Point mutations in a minibinder against an HK97 gp10 family phage protein

The starting design is a helical minibinder of 79 residues that rests its first and third helices against the target, an HK97 gp10 family phage protein. All structures and effects on binding described here are computed predictions, not measurements.

Target sequence: MKEPTGKNEFQAVAKAGFGNFVKAVVDIKQGIMAVGGELHADEEALLVEREGSSRENTWGVNLYTEKSGDEFIEFDSMVNIKPAFGNRSRGIESPAIREQIKAIVRRLVKP

Starting design: DRRRERRRRRAREILRLVRAMLDYDGIDDDDRRILRQFADELEEILENGNYDWKEISNTLDATYTFIVLVLLGRNRRRR

A model of the two together, with the target as the first chain:
């Protein structure tokens, strides 16, 4: 997704899938994200194949659509484990990358 | 329900991919050990009817991501 979308649409996707959250992969270079897939891996593949993303820039998160503030974004995905790009865990180890993701998500998810 | 069946079908498809890779002699020993561990986890998920979808999806994400990384590494070597 490239344009701001209402929070209610994310809540509907969550209810159809995991219940209280959606999986998302954010491209921090393009400022876009893929949302609502069953796997972060599927969302990352979509960004790489359809939007020209590089895996250096794609990061998996979980969006808890009933929460707010710092609890809205969980920085956790197996796709984040990429030592060649400086990340050795399923979290997002760089504070700068976490802040970029927060900014992108805040822009794309309207209250 | 239909979501549970779709999710189990996806797990079986990924398990088939793991098993196909395990039959390939070109996989190095470290990758083979990891793939076997994923196969064991997927088999247990399919046998035990565990319905914590967040945890199952994380296992599927890990398995699929590892397969992609191994295939990308092998494609560079051409063998």
């Amino acid at each position: 997704m490239k344009e701001p979308t209402g929070k209610n649409e994310f809540q509907a996707v969550a209810k159809a899938g995991f219940g209280n959250f959606v999986k998302a992969v954010v491209d921090i270079k393009q400022g876009i994200m893929a949302v609502g897939g069953e796997l972060h891996a599927d969302e990352e593949a979509l960004l790489v194949e359809r939007e020209g993303s590089s895996r250096e820039n794609t990061w998996g998160v979980n969006l808890y659509t009933e929460k707010s503030g710092d609890e809205f974004i969980e920085f956790d995905s197996m796709v984040n484990i990429k030592p060649a790009f400086g990340n050795r865990s399923r979290g997002i180890e760089s504070p700068a990358i976490r802040e970029q993701i927060k900014a992108i998500v805040r822009r794309l998810v309207k209250p | 329900d239909r979501r549970r069946e779709r999710r189990r079908r996806r797990a079986r498809e990924i398990l088939r991919l793991v098993r196909a890779m395990l039959d390939y002699d070109g996989i190095d020993d470290d990758d083979r050990r990891i793939l076997r561990q994923f196969a064991d986890e997927l088999e247990e998920i399919l046998e035990n009817g565990n319905y914590d979808w967040k945890e199952i999806s994380n296992t599927l994400d890990a398995t699929y991501t590892f397969i992609v990384l191994v295939l990308l590494g092998r494609n560079r070597r051409r063998r």

On binder helix 1, Arg3 and Arg7 hydrogen-bond to the target backbone at Ala16 and Gly17, while Arg6 and Arg10 form salt bridges with target Glu38 and Asp42. Helix 3 runs from Trp53, which lies against target Phe18 and Glu38, to the binder's Tyr64. Between them, binder Asp61 pairs with target Lys23, hydrogen-bonds to the His40 side chain and the backbone of His40 and Ala41, and touches Leu39 and Met78. Each mutant is made from the best design so far and compared with it.

The first mutant carries A62V, at a helix 3 alanine that rests against target Met78. The verdict on A62V is reduced predicted binding. The mutant cannot be placed on the target with confidence, so its contacts are unknown. Valine branches close to the backbone and suits a helix less well than alanine, and it may also be too large for the space beside the methionine.

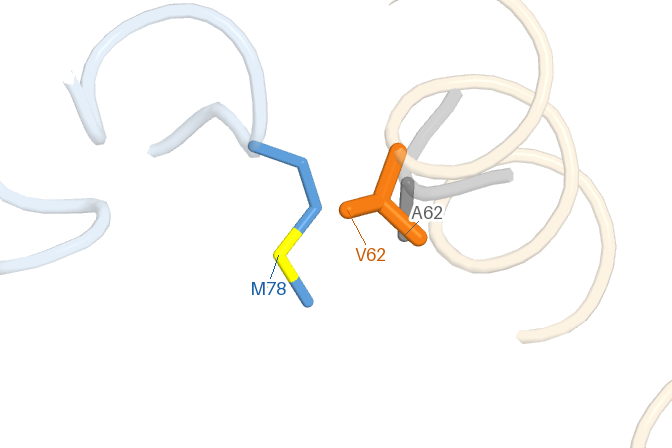
A62V beside target Met78, with the old side chain in gray, the new one in orange and the target's residues in blue. These views use one predicted model apiece and draw its polar contacts as dashes; some don't hold up in repeat predictions, and the text doesn't count them.

Y64F removes the hydroxyl from binder Tyr64, which lies against target Ala41 on helix 3. When placed in the best design so far, it shifts predicted binding unfavorably. No reliable binding geometry emerges. Since the ring is retained, the result suggests that a polar tip is useful here, perhaps because the acidic target Asp42 is nearby.

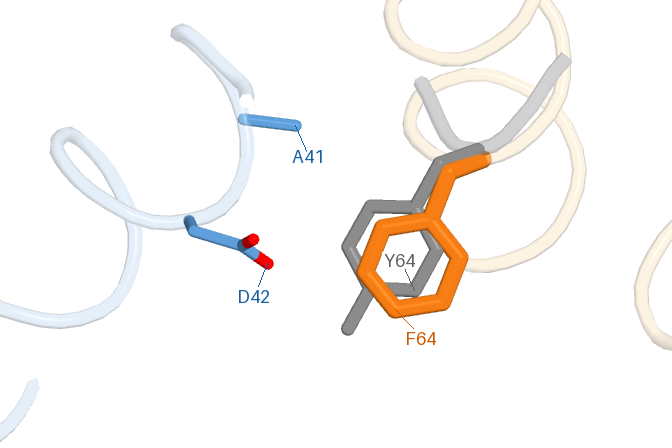
Y64F with target Ala41 and Asp42.

R10A shortens the helix 1 arginine that forms a salt bridge with target Asp42. Its predicted effect, judged against the best design so far, is a large reduction in binding. The position of the binder becomes uncertain. Alanine has neither the reach nor the charge to pair with an aspartate, so this bridge is probably an important anchor for helix 1.

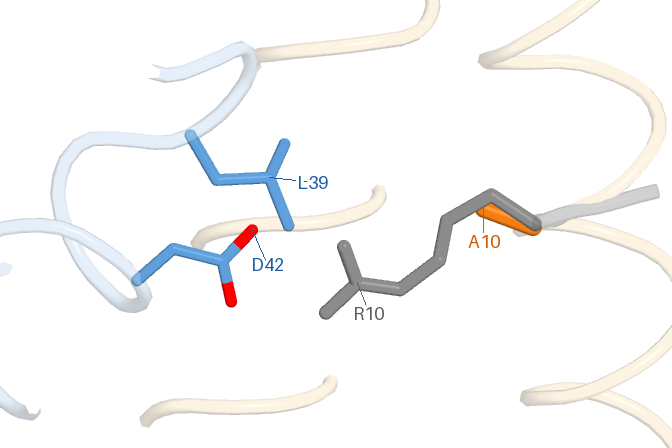
R10A, laid onto the earlier design's pose, with target Leu39 and Asp42.

L60I changes the helix 3 leucine that sits against target Leu39. The computed verdict is greatly reduced binding. The modelled complex is too uncertain for its contacts to be read. The two side chains are equal in size and similarly hydrophobic, so shape is the likely cause: isoleucine branches nearer the backbone and may not meet Leu39 in the same way.

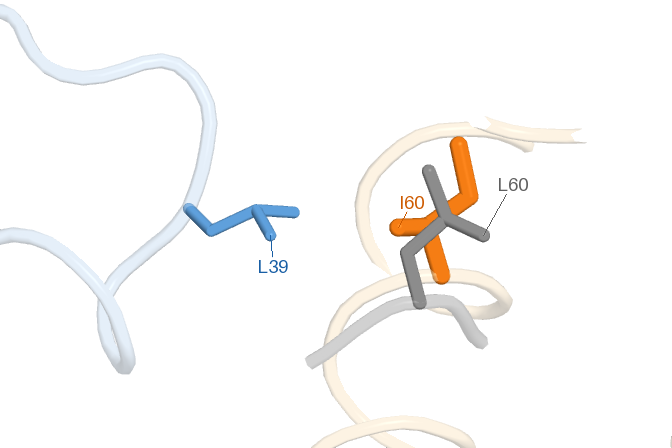
L60I beside target Leu39.

N58D puts a negative charge on a helix 3 asparagine that only grazes target Lys23, Met78 and Arg90. In the best design so far, it shifts predicted binding favorably, and it is carried forward. Asp58 forms salt bridges with target Lys23 and Arg90. Elsewhere, binder Arg10 gains contact with target Leu39, while binder Lys54 loses a hydrogen bond to the target's Tyr64 and a salt bridge to its Glu74. Aspartate has nearly the shape of asparagine, so the gain probably comes from matching the charge of this basic patch.

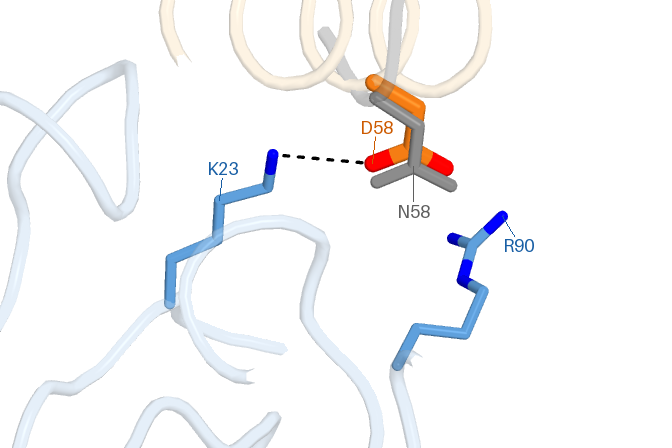
N58D with target Lys23 and Arg90.

L60H offers target Leu39 a histidine in place of the binder's leucine. The effect on binding, judged against the N58D design, is a predicted reduction. The mutant has no dependable placement on the target. A flat, polar ring is presumably a poor partner for Leu39, and together with L60I this suggests that the site needs both the shape and the nonpolar surface of leucine.

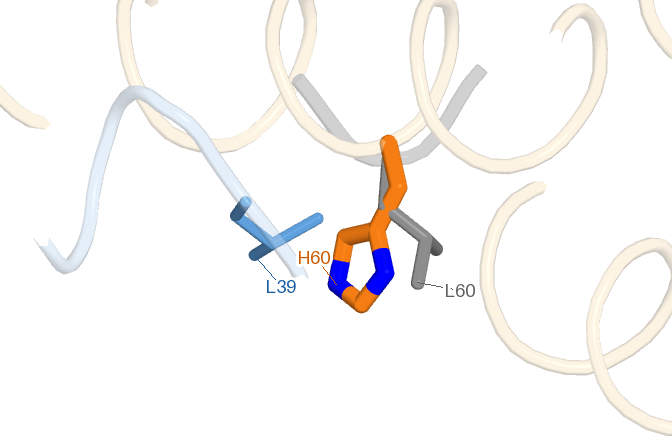
L60H beside target Leu39.

V68I slightly enlarges a helix 3 valine that has no consistent contact with the target. The verdict is essentially unchanged predicted binding, and valine stays. Ile68 does not engage the target either, which probably explains the result. A contact between binder Arg3 and target Ala16 disappears without evident cost.

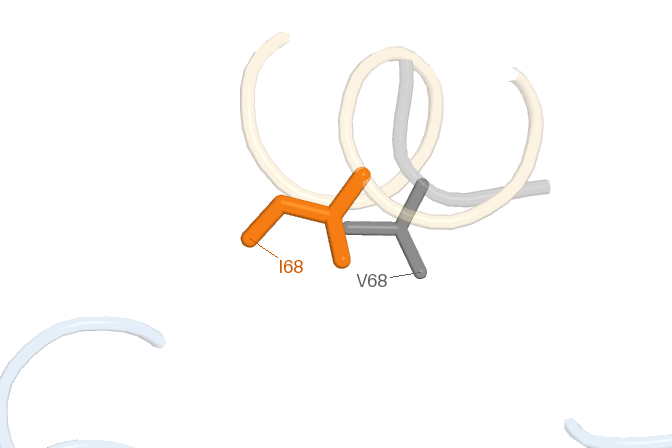
V68I, with no target residue close enough to be drawn.

R3L replaces the helix 1 arginine that touches target Ala16 and hydrogen-bonds to its backbone. Placed in the best design so far, it leaves predicted binding about where it was and is not kept. Leu3 loses the hydrogen bond and only brushes Ala16. That bond, at the edge of the interface, seems to contribute little.

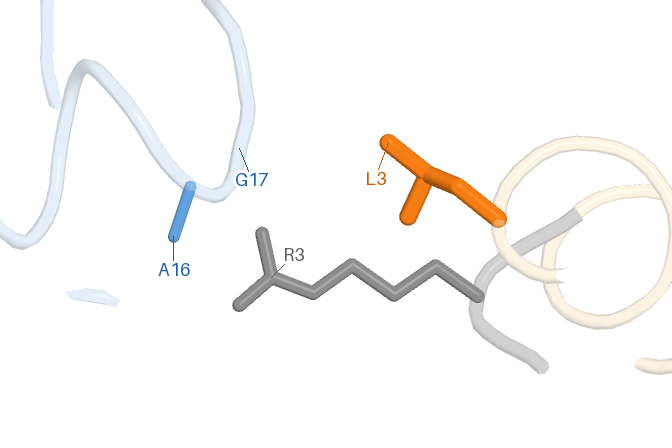
R3L with target Ala16 and Gly17.

K54Y substitutes an aromatic ring for the helix 3 lysine that lies along target Phe21. The modelled effect is a reduction in binding. Tyr54 still touches Phe21, and binder Leu69 gains contact with target Arg55. However, binder Asp58 loses its bridge to target Lys23, Ser57 its hydrogen bond to the backbone of target Glu38, and Arg10 its contact with target Leu39. The stiffer, broader side chain may displace the binder enough to loosen these interactions.

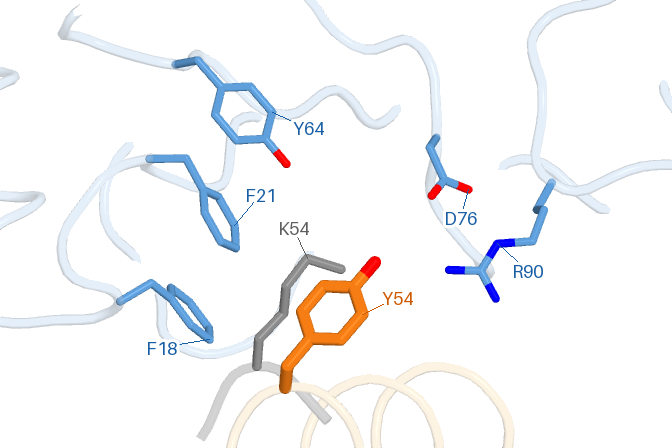
K54Y among target Phe18, Phe21, Tyr64, Asp76 and Arg90.

K54W places tryptophan at the same binder lysine beside target Phe21. Here the prediction is weaker binding. How the mutant sits on the target is left unresolved. Both aromatic substitutions fare worse than lysine, which suggests that the site prefers a slender, flexible side chain or a positive charge, even with a target phenylalanine next to it.

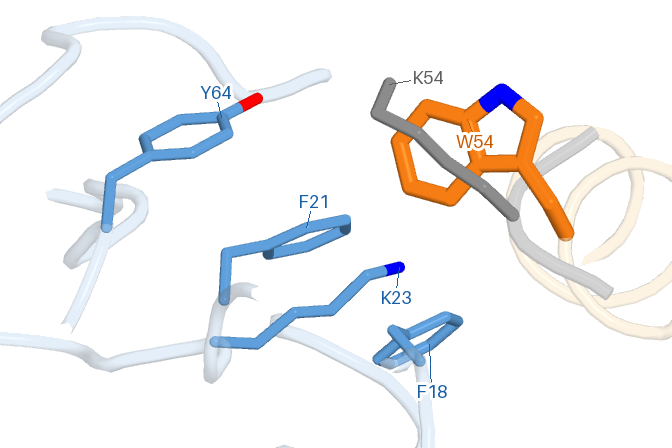
K54W among target Phe18, Phe21, Lys23 and Tyr64.

T65N alters a helix 3 threonine that makes only glancing contact with target Met78, Val79 and Ile81. Added to the best design so far, it produces a large favorable shift in predicted binding and is carried forward alongside N58D. Asn65 hydrogen-bonds to the backbone of target Met78 and Ile81 and fits against Met78 and Val79, while binder Val68 now reaches target Arg55. The asparagine amide extends farther than the threonine hydroxyl and can both donate and accept hydrogen bonds. This probably lets it satisfy exposed backbone groups in a stretch whose side chains are hydrophobic.

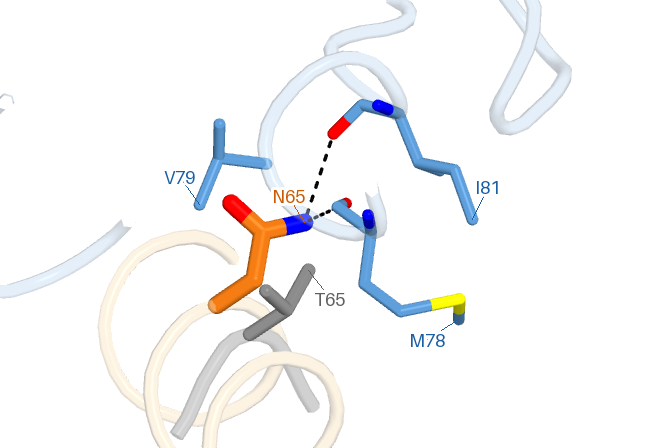
T65N with target Met78, Val79 and Ile81.

W53L reduces the helix 3 tryptophan that covers target Phe18 and Glu38. Judged against the design carrying N58D and T65N, its predicted effect is about neutral, and tryptophan stays. Leu53 touches only Phe18, but binder Arg7 gains contact with target Phe18 and Glu38, and Arg3 hydrogen-bonds to the backbone of target Gly17. Binder Ser57 loses its hydrogen bond to target Lys23, and Val68 its contact with target Arg55. Leucine appears to supply enough nonpolar surface, with helix 1 perhaps making up for the losses.

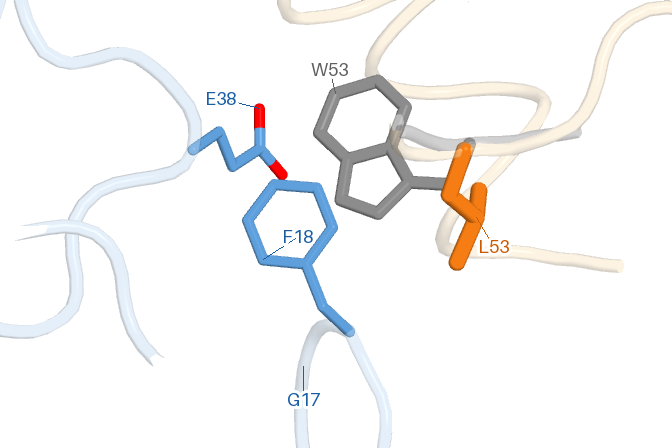
W53L with target Gly17, Phe18 and Glu38.

S57L replaces a helix 3 serine that touches target Phe18 and hydrogen-bonds to Lys23 and the backbone of Glu38. The verdict is a large drop in predicted binding. Leu57 contacts target Phe18, Glu38 and Leu39 but cannot make the hydrogen bonds. Binder Trp53 loses contact with target Glu38, which gains a salt bridge from binder Arg7. The added hydrophobic contact probably cannot repay the cost of crowding a tight site and depriving its polar groups of a partner.

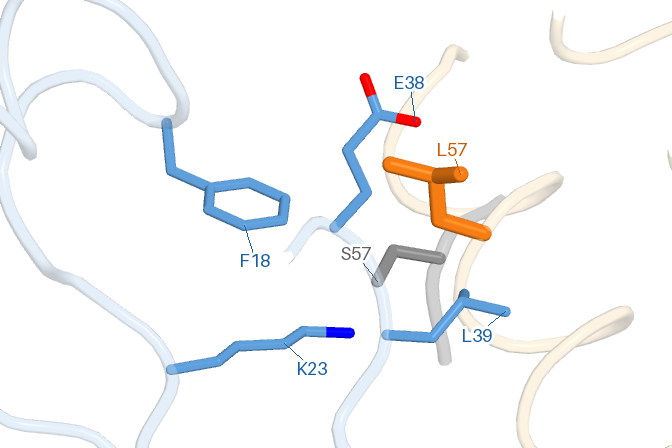
S57L among target Phe18, Lys23, Glu38 and Leu39.

W53D puts an acid in place of the binder tryptophan over target Phe18 and Glu38. In the best design so far, it shifts computed binding unfavorably. Asp53 keeps contact with Phe18 alone. Leucine does the same without penalty, so the likelier causes are aspartate's small nonpolar surface and its negative charge near Glu38.

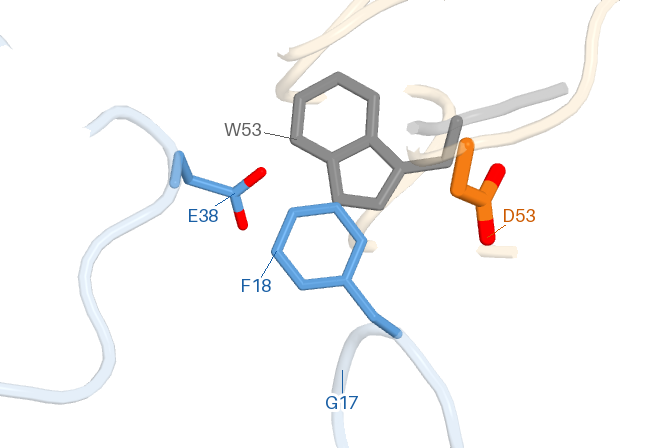
W53D with target Gly17, Phe18 and Glu38.

Y64K exchanges the binder tyrosine against target Ala41 for a lysine. The predicted effect on binding is an improvement, and the mutation joins N58D and T65N in the best design so far. Lys64 keeps the contact with Ala41 and adds a salt bridge to target Asp42. Read with Y64F, this suggests that the ring is dispensable and that the end of the side chain matters more, with a positive charge serving better than a hydroxyl and a bare ring serving worst.

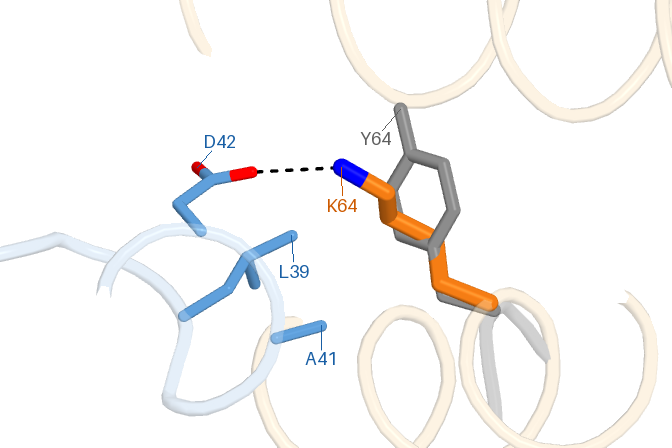
Y64K with target Leu39, Ala41 and Asp42.

L69I changes a helix 3 leucine that skims target Ile81, Lys82 and Pro83. The verdict is little change in predicted binding, and it is not adopted. Ile69 lightly touches Ile81 and Pro83. The same substitution is costly at binder position 60, so shape probably matters less where the contact is this loose.

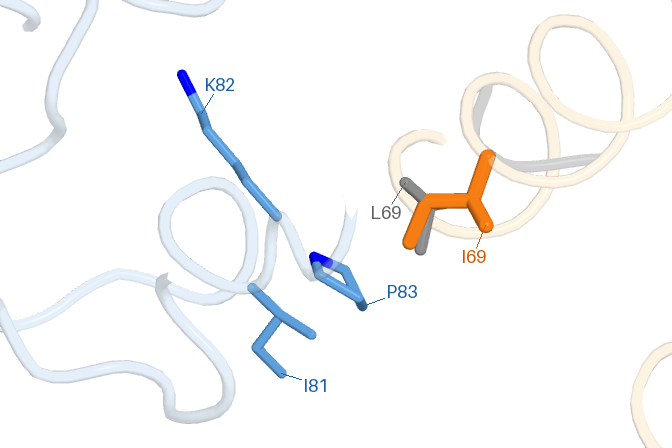
L69I with target Ile81, Lys82 and Pro83.

V68I is tested again, now that binder Val68 rests against target Arg55. It leaves modelled binding about where it was, and valine is retained. Ile68 makes the same contact with Arg55, and its extra carbon apparently finds nothing more to engage.

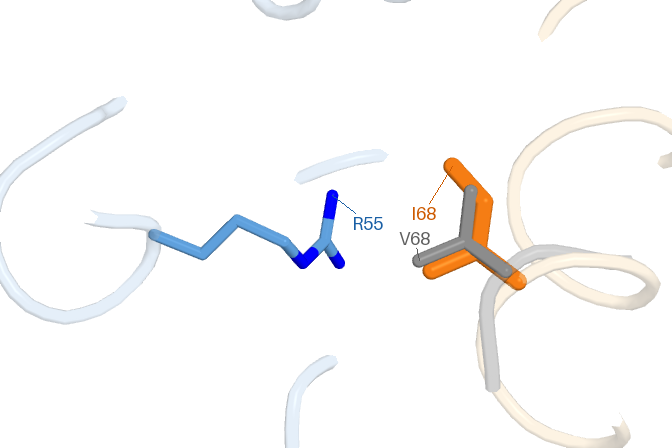
V68I beside target Arg55.

W53D is also repeated, this time with Lys64 in the binder and with Trp53 still lying on target Phe18 and Glu38. The effect on binding is a predicted reduction. Asp53 again touches only Phe18. The agreement between the two backgrounds supports the inference that an acid is poorly suited to this aromatic and acidic patch.

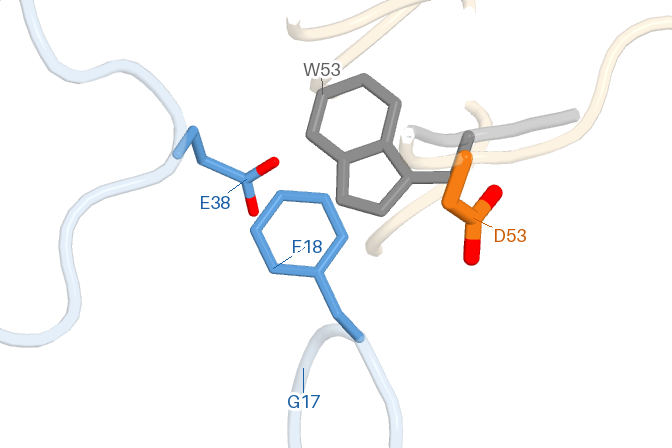
W53D in the Lys64 background, with target Gly17, Phe18 and Glu38.

N75A trims an asparagine near the end of helix 3 that makes no lasting contact with the target. The computed verdict is essentially unchanged binding, and the mutation is not kept. Ala75 likewise stays clear of the target, as fits a position outside the interface. Binder Lys54 gains contact with target Phe18, a distant change with no obvious explanation.

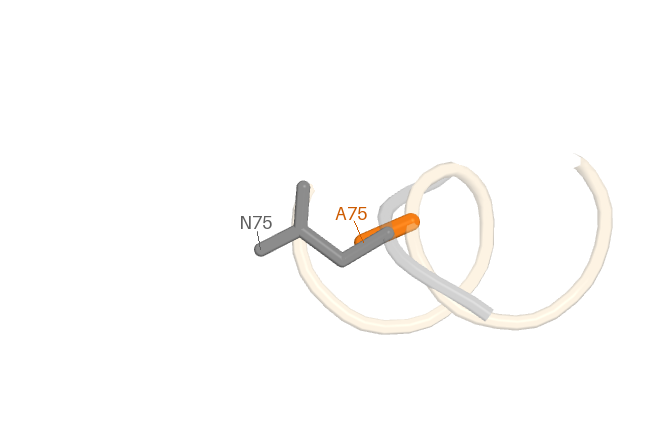
N75A, with no target residue near enough to be drawn.

The best design overall carries N58D, Y64K and T65N. It is predicted to bind far better than the starting design, and its interface is modelled with confidence.

Final design: DRRRERRRRRAREILRLVRAMLDYDGIDDDDRRILRQFADELEEILENGNYDWKEISDTLDATKNFIVLVLLGRNRRRR

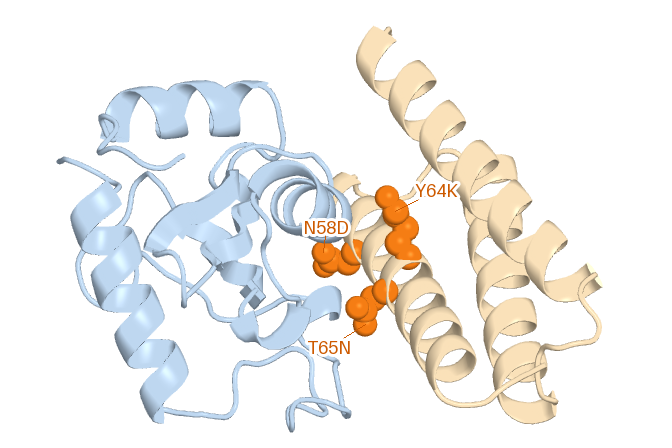
The final complex, with the target in pale blue, the binder in pale orange and the side chains that differ from the start as orange spheres.

Against this target, the predictions favor a binder that matches local charge and satisfies exposed backbone. They favor aspartate at binder position 58, facing target Lys23 and Arg90, and long basic side chains at positions 10 and 64, facing target Asp42. Asparagine at 65, bonding to the backbone of target Met78 and Ile81, gives the largest predicted gain. Binder Asp61 is richly connected at the center of the interface, although no mutant tests it. Around these residues, the preferred side chains are a small polar serine at 57, leucine at 60 against target Leu39, alanine at 62 against target Met78, lysine at 54 along target Phe21, and tryptophan or leucine at 53 over target Phe18. Binder positions 3, 68, 69 and 75 tolerate the substitutions tried. The predictions argue against shortening Arg10, adding bulk at 57 or 62, and placing isoleucine or histidine at 60, large aromatic rings at 54, phenylalanine at 64 or an acid at 53.